# Swaps in a nanobody modelled against a Mesonia dehydratase

The target was 4a-hydroxytetrahydrobiopterin dehydratase from Mesonia, or possibly one domain of it.

Target sequence: MSKLSETEINKRLEKLEGWQFEQNSIQTKFEFENFKETFSIMTRIAFEAEAQQHHPEWTNVFNTLSISLSTHDAGGVTEKDFKMAETIEKLIQTS

Starting nanobody: QVQLQESGGGLVQAGDSLRLSCAASGRTYILYTVGWFRQAPGKEREFVAGINWRLDNTHYADFVKGRFTISRDNVKNTVYLQMNSLKPEDTAVYYCAAAKKSSNFEDEEKYDYWGQGTQVTVSS

The predicted pose of the binder on its target:
Amino acid sequence: MSKLSETEINKRLEKLEGWQFEQNSIQTKFEFENFKETFSIMTRIAFEAEAQQHHPEWTNVFNTLSISLSTHDAGGVTEKDFKMAETIEKLIQTS
Amino acid sequence: QVQLQESGGGLVQAGDSLRLSCAASGRTYILYTVGWFRQAPGKEREFVAGINWRLDNTHYADFVKGRFTISRDNVKNTVYLQMNSLKPEDTAVYYCAAAKKSSNFEDEEKYDYWGQGTQVTVSS
């Protein structure tokens, strides 16, 4: 799996406006209505992460969920990270 | 799923300031962008300013020229448009709009939710 250049990352991010490239990762933050909803979304993301065998680095504080995606073995951001980000966005839109 | 309510419009004199507010309610976490548009009598609705809901990136129409500032208070789920140095040509109904898909800020057709509008009238 090839590491994407910053130019390629920024081009992809044009279609993923809720995410930014920072610290060699793509990152976003969600603010939900309450903790129950936040944890429910995290559970759905966890199942998809296991299915894709690609797991996010994330932090939950009450109703907020911060997510960082990178591919350790590639030393940066890869197509796997964008696939997971797109999966997460789909889950948010349909939840 | 998302409702938008504008406030803060009114009648002011040229050179004055106003702050418009857009309160968002409902499933606001699905939003990508909130923008302000305006429509003067007899004209097409035009983009004024936009802010990325999650990242707070901003974008302004060229005619703003640093006079307006868009900002967000995530605790209140409210977006503000601070309008300074108002001119008679700023007279319009100002609309708050929100998009649930990734899109550029200026593309009116990508906005899924719209408020009812608030009248701003700037007398000379």
């Amino acid at each position: 799996m090839s590491k994407l250049s910053e130019t390629e990352i920024n081009k992809r991010l044009e279609k993923l406006e809720g995410w930014q490239f920072e610290q060699n990762s793509i990152q976003t933050k969600f603010e939900f209505e309450n903790f129950k909803e936040t944890f429910s979304i995290m559970t759905r993301i966890a199942f998809e992460a296991e299915a894709q065998q690609h797991h996010p680095e994330w932090t939950n504080v009450f109703n907020t969920l911060s997510i960082s995606l990178s591919t350790h073995d590639a030393g940066g951001v890869t197509e796997k990270d964008f696939k997971m980000a797109e999966t997460i966005e789909k889950l948010i839109q349909t939840s | 799923q998302v409702q938008l309510q504008e406030s803060g419009g009114g009648l002011v004199q040229a050179g004055d300031s106003l702050r418009l507010s857009c309160a968002a309610s409902g499933r606001t976490y699905i939003l990508y962008t909130v923008g302000w548009f305006r429509q003067a009598p007899g004209k097409e609705r035009e983009f004024v300013a936009g802010i990325n809901w999650r990242l707070d990136n901003t974008h302004y129409a060229d005619f703003v020229k640093g006079r307006f500032t868009i900002s967000r208070d995530n605790v209140k789920n409210t977006v503000y448009l601070q309008m300074n140095s108002l001119k008679p040509e700023d007279t319009a109904v100002y609309y708050c709009a929100a998009a649930k898909k990734s899109s550029n800020f200026e593309d009116e057709e990508k906005y899924d939710y719209w408020g009812q509008g608030t009248q701003v009238t700037v007398s000379s």

The site on the target spanned the loop around E17 and G18, strand residues including Q20, T28 and F30, the loop at F32, and the last helix from E89 to the terminal S95. Numbering is sequential along each chain, with no antibody scheme applied.

All structures and outcomes were computed, and nothing was measured in a lab. Each mutant carried swaps in the nanobody and was compared with the template, the best design up to that point.

## S103I

S103I ranked lower than the starting design. The nanobody's S103, in CDR3, had hydrogen-bonded to target E17 through its backbone, and the mutant could not be placed reliably. Isoleucine retains that backbone, so its branched bulk may have disturbed the loop.

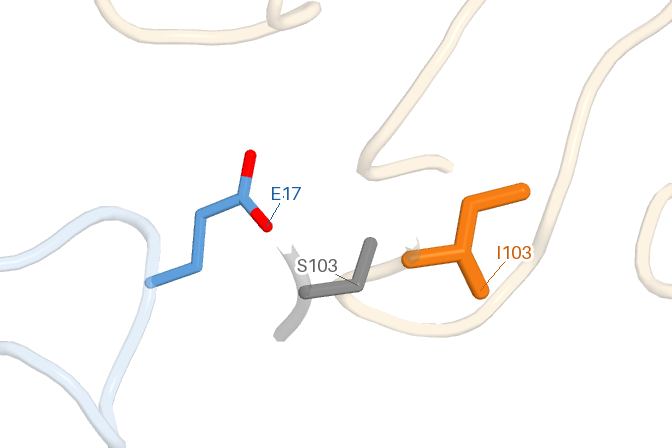
S103I beside target E17, with the old side chain gray, the new one orange and the target blue. Here and below, any dashes link polar atoms that lie close in one sampled model; the text counts only contacts that most of the models share.

## L55I+S102R

L55I+S102R was predicted to impair binding. In CDR2, L55 had rested on target G18 and Q20. In CDR3, S102 had lain against target K15 and E17 and bonded to the E17 backbone. The mutant's pose was uncertain, and neither swap could be singled out.

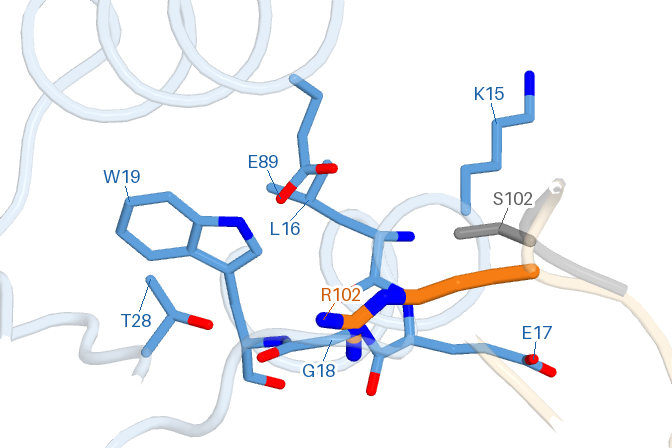
S102R laid onto the earlier pose, near target K15, L16, E17 and G18.

## Y32V

With Y32V, predicted binding was stronger, and this mutant became the template. The CDR1 tyrosine had packed against target E17 and hydrogen-bonded to target E89. Valine kept only the packing, which suggested that a compact side chain was worth more here than the bond.

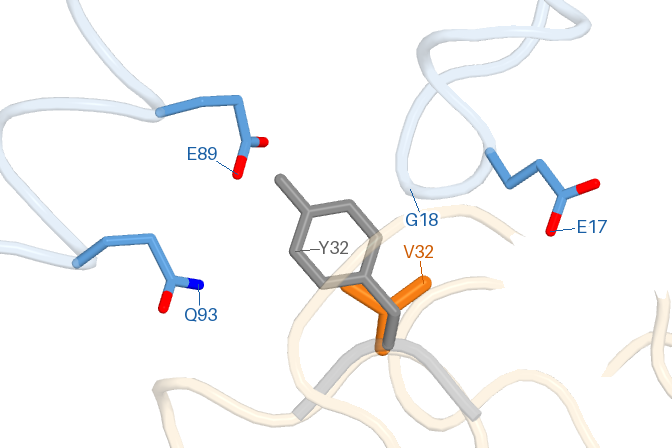
Y32V with target E17, G18, E89 and Q93.

## V32H+L55I+S103H

V32H+L55I+S103H ranked far worse. The template's V32 and S103 had both met target E17, while L55 covered target G18, W19 and Q20. No dependable pose emerged. The larger histidines may have crowded E17, though the swaps were not separated.

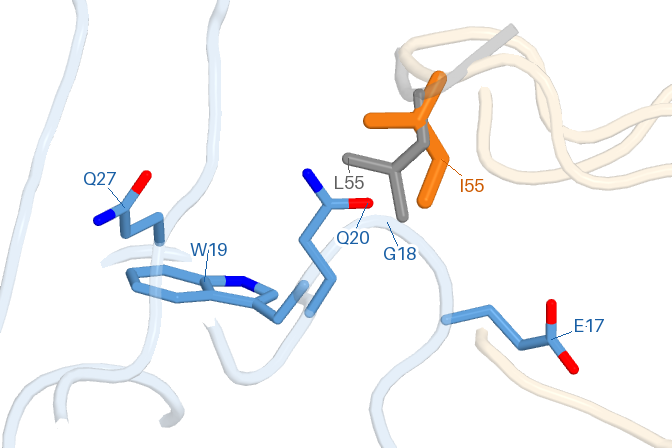
L55I with target G18, W19 and Q20.

## Y29V+K100Y

Predicted binding was essentially unchanged by Y29V+K100Y, so the template stayed. In CDR1, Y29 had touched target F32 and hydrogen-bonded to target E37. Valine lost E37 but lay against target F30, E31, F32 and I92. In CDR3, Y100 packed on target Q93 in place of a backbone hydrogen bond, and the nanobody's I30 also lost its bond to Q93. New packing may have offset the lost bonds.

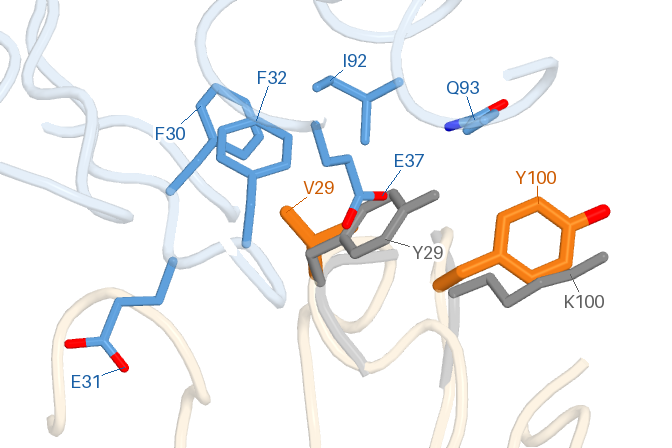
Y29V+K100Y with target F30, F32, E37, I92 and Q93.

## S103H

S103H alone ranked worse. Histidine only grazed target E17, where serine had made a backbone hydrogen bond. As with isoleucine, a larger residue seemed to suit this part of CDR3 poorly.

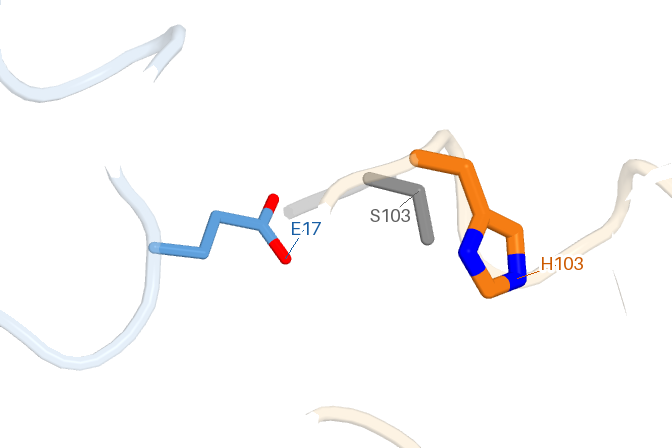
S103H beside target E17.

## N52M

Predicted binding was reduced by N52M. The CDR2 asparagine had hydrogen-bonded to the backbone of target E17. Methionine still packed there, but its side chain has no comparable donor, and packing apparently could not replace the bond.

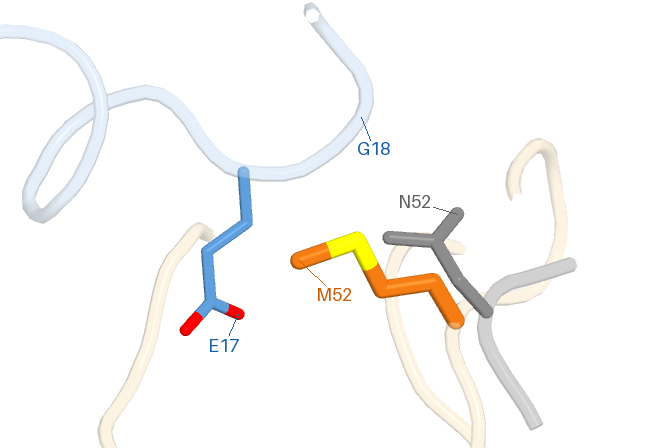
N52M with target E17 and G18.

## Y29W+S102N

Y29W+S102N ranked higher and became the template. Tryptophan stayed on target F32 without tyrosine's bond to target E37. N102 only brushed target E17, whereas serine had bonded to its backbone and lain along target K15 to E17. The thinner contacts did not explain the gain, and neither swap was tested alone.

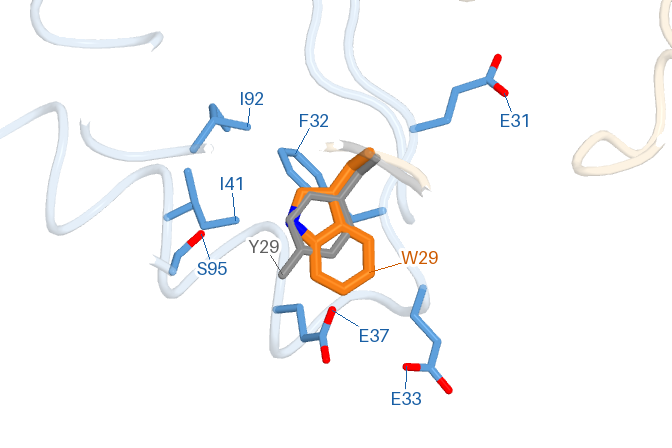
Y29W with target F32, E33, E37 and I92.

## L55E

L55E was predicted to impair binding severely. Leucine had covered target G18, W19 and Q20, and the glutamate mutant had no reliable pose. Burying a charge there, close to the acidic target E17, was probably costly.

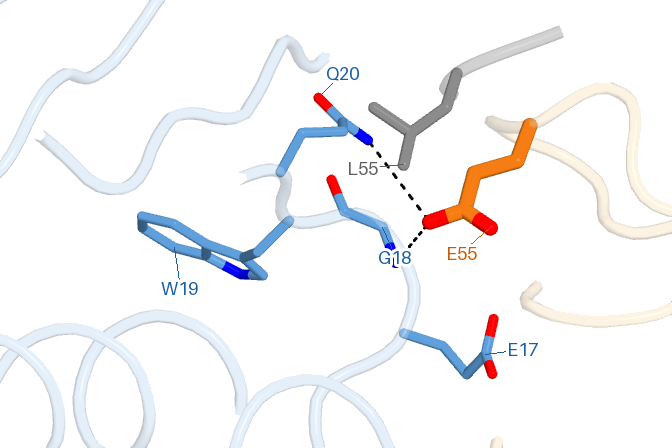
L55E with target E17, G18, W19 and Q20.

## W29L

W29L ranked far lower, although leucine still touched target F32. The nanobody's I30 came off target I92, and its R72 lost a salt bridge to target E31. Its T33 and F105 gained bonds to target E17, and N102 reached target L16. Tryptophan may have helped set the angle of approach, but size alone was a doubtful explanation, since valine had been tolerated alongside K100Y.

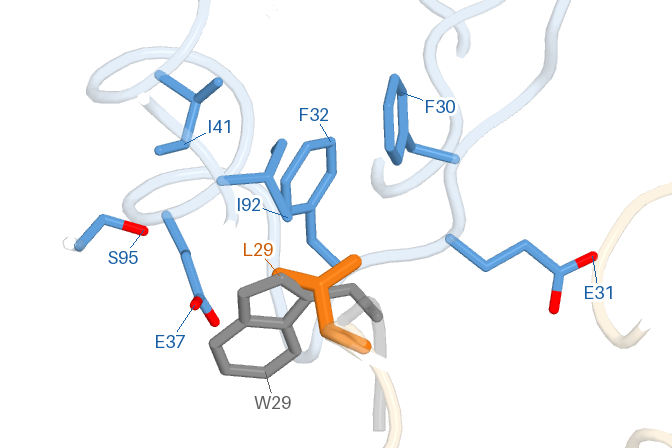
W29L with target E31, F32 and I92.

## W29Y+V32P

Predicted binding was much weaker with W29Y+V32P. W29 had sat on target F32 and V32 on target E17, and the mutant could not be placed with confidence. Tyrosine had served at position 29 before, so suspicion fell on proline, which restricts the backbone, though it was not isolated.

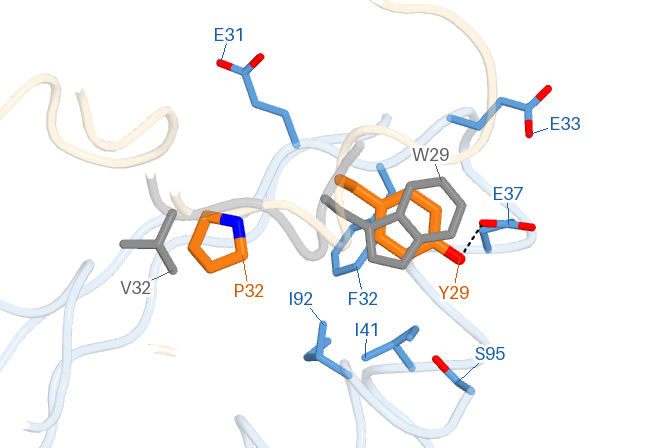
W29Y+V32P, shown with target F32, E33, E37 and I92.

## I30Q+N102S+F105W

I30Q+N102S+F105W ranked far higher and was carried forward. In CDR1, Q30 kept isoleucine's packing on target I92 and Q93 and its backbone bond to Q93, while adding hydrogen bonds to the backbone of target I92, Q93 and S95. A helix end exposes carbonyls, which suits a glutamine amide.

The restored S102 bonded to the backbone of target K15 and E17, where asparagine had hardly made contact. Neither phenylalanine nor tryptophan at 105 touched the target steadily. The nanobody's K110 gained a salt bridge to target E17, while R72 lost its bridge to target E31. The new bonds plausibly helped, but no single swap could be credited.

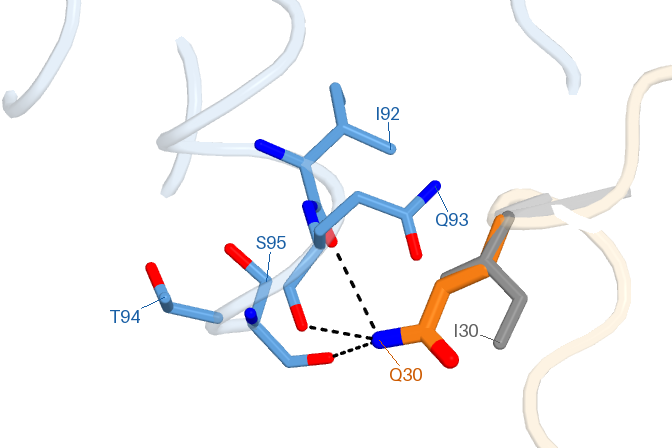
I30Q with target I92, Q93, T94 and S95.

## N52S+R54Y+L55R

N52S+R54Y+L55R ranked far worse and gave no trustworthy pose. It replaced the N52 that bonded to target E17 and the L55 that covered target G18 to Q20. It also removed R54, which had packed on target G18 and F30, hydrogen-bonded to target T28 and formed a salt bridge with target E89. Tyrosine could not supply that charge, though any of these CDR2 swaps may have hurt.

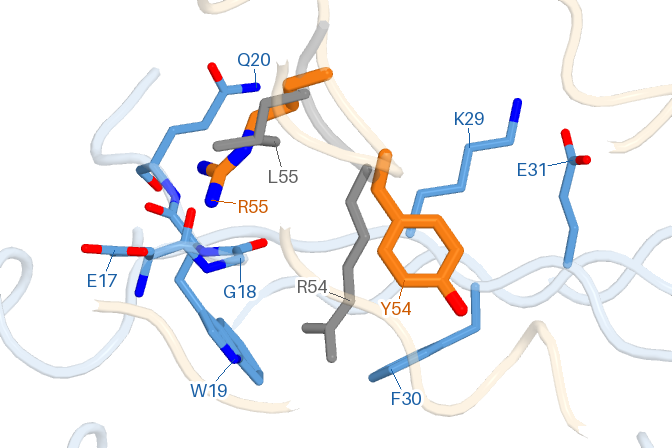
L55R and R54Y laid onto the earlier pose, near target G18, W19, Q20 and F30.

## Q30F+R54I+S103L

Predicted binding fell sharply with Q30F+R54I+S103L, and the pose was unresolved. Hydrophobic side chains replaced Q30 at the target's helix end, R54 at target T28 and E89, and S103 at target E17. The loss of polar groups was a likely cause.

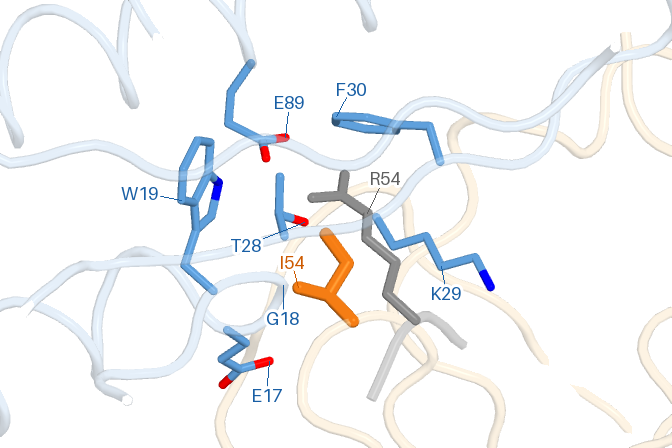
R54I laid onto the earlier pose, near target G18, T28, F30 and E89.

## R27H+Q30N+R54W

R27H+Q30N+R54W ranked much lower, again without a reliable pose. In CDR1, R27 had bonded to the backbone of target S95, beside Q30. Histidine and asparagine may have been too short to reach the target's tail, and tryptophan could not replace R54's salt bridge to target E89.

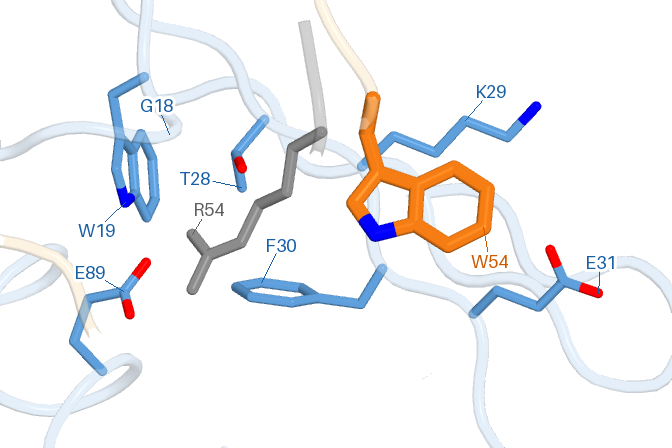
R54W with target G18, T28, F30 and E89.

## R27Q+W29K+Q30T

R27Q+W29K+Q30T was predicted to impair binding greatly. These CDR1 positions had held target F32, E33, I92, Q93 and S95, and none of the replacements made steady contact. The nanobody shifted, bringing R54 to target K29, L55 to target T28 and N57 to the target W19 backbone. N52, K100 and S102 lost contacts with target E17, Q93 and K15, respectively. CDR1 thus appeared to anchor the whole pose.

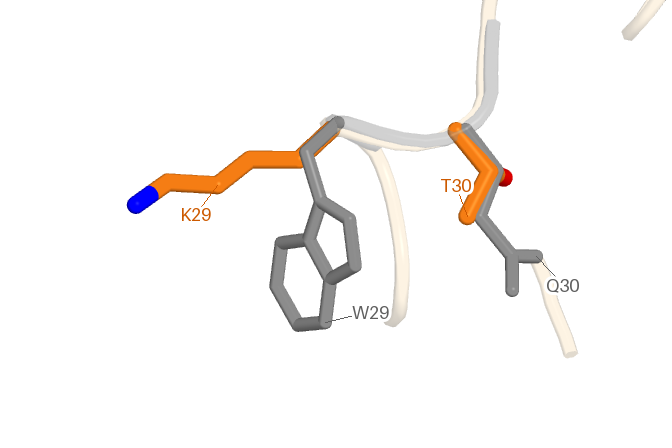
Q30T and W29K, with the old binder laid onto the new pose and no target residue close enough to draw.

## N52H+R54Y+L55F

With N52H+R54Y+L55F, predicted binding was far weaker and the placement uncertain. Rings replaced the CDR2 side chains that had met target E17 to Q20, T28, F30 and E89. Crowding and the lost salt bridge were both possible causes.

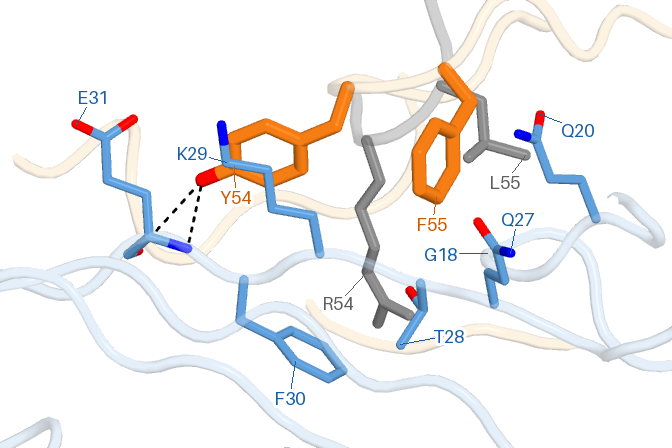
R54Y and L55F with target G18, Q20, T28 and F30.

## T33V+K100I

T33V+K100I ranked far lower. Position 33, in CDR1, only skimmed target E17 before and after, while I100 kept little of lysine's packing on target Q93. The nanobody's Q30 lost its packing and its own backbone's bond to Q93, and K110 lost its bridge to E17. R27 gained packing on target S95, evidently too little to compensate.

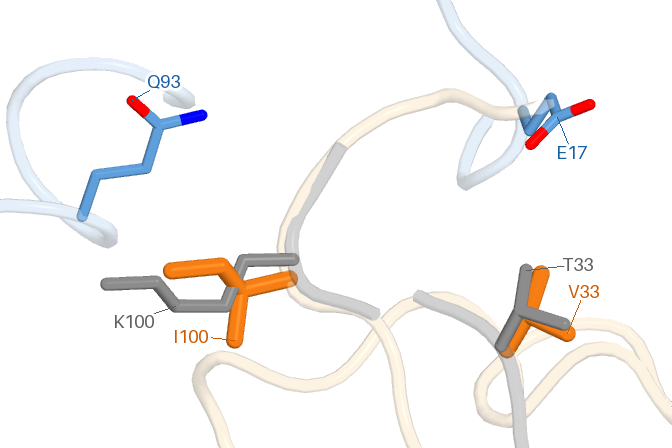
K100I and T33V with target Q93 and E17.

## T33V

T33V alone ranked worse. Contact with target E17 remained marginal and R27 again packed on target S95, but K110's salt bridge to E17 disappeared. Valine resembles threonine without the hydroxyl, so that group may have helped organise the surroundings of E17. The larger drop in the preceding mutant suggested an added cost from K100I.

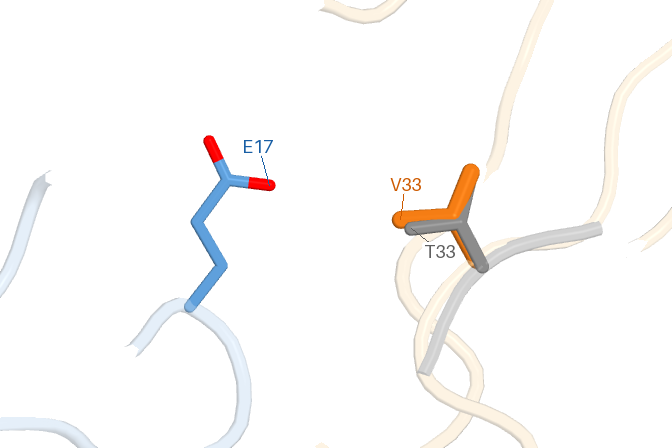
T33V beside target E17.

## The final design and what the target wants

The best design carried Y29W+I30Q+Y32V+F105W, with serine restored at 102. It ranked far better than the start, and its predicted interface was confident.

Final nanobody: QVQLQESGGGLVQAGDSLRLSCAASGRTWQLVTVGWFRQAPGKEREFVAGINWRLDNTHYADFVKGRFTISRDNVKNTVYLQMNSLKPEDTAVYYCAAAKKSSNWEDEEKYDYWGQGTQVTVSS

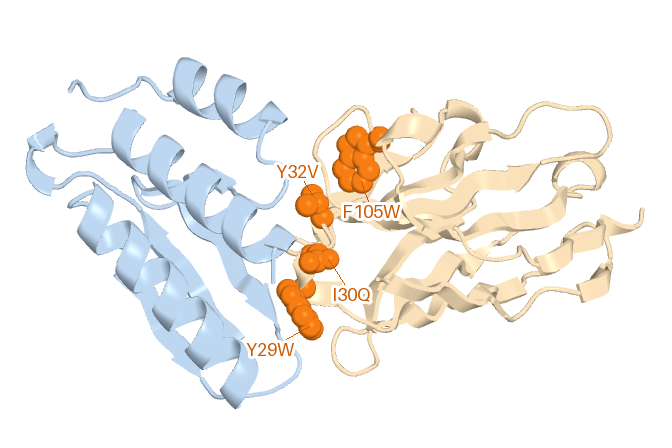
The final complex, with the target pale blue, the nanobody pale orange and side chains that differ from the start as orange spheres.

Around target E17, the predictions favored small or polar nanobody residues: N52, S102 and S103 for hydrogen bonds, compact V32 for packing, T33 nearby and K110 as a countercharge. Single swaps supported the choices at 32, 33, 52 and 103.

At the target's helix end, they favored a long amide at nanobody position 30, flanked by R27 on target S95 and K100 on target Q93. Across the strands, R54 offered both packing and a positive charge for target E89. Evidence for these positions came only from combined swaps, and any role for W105 remained unexplained.

They also favored hydrophobic cover from the nanobody's W29 on target F32 and L55 on target G18 to Q20. The changes to avoid were bulk at 103, glutamate at 55, leucine at 29, hydrophobic replacements at 33 or 52, and wholesale replacement of the contacting residues in CDR1 or CDR2.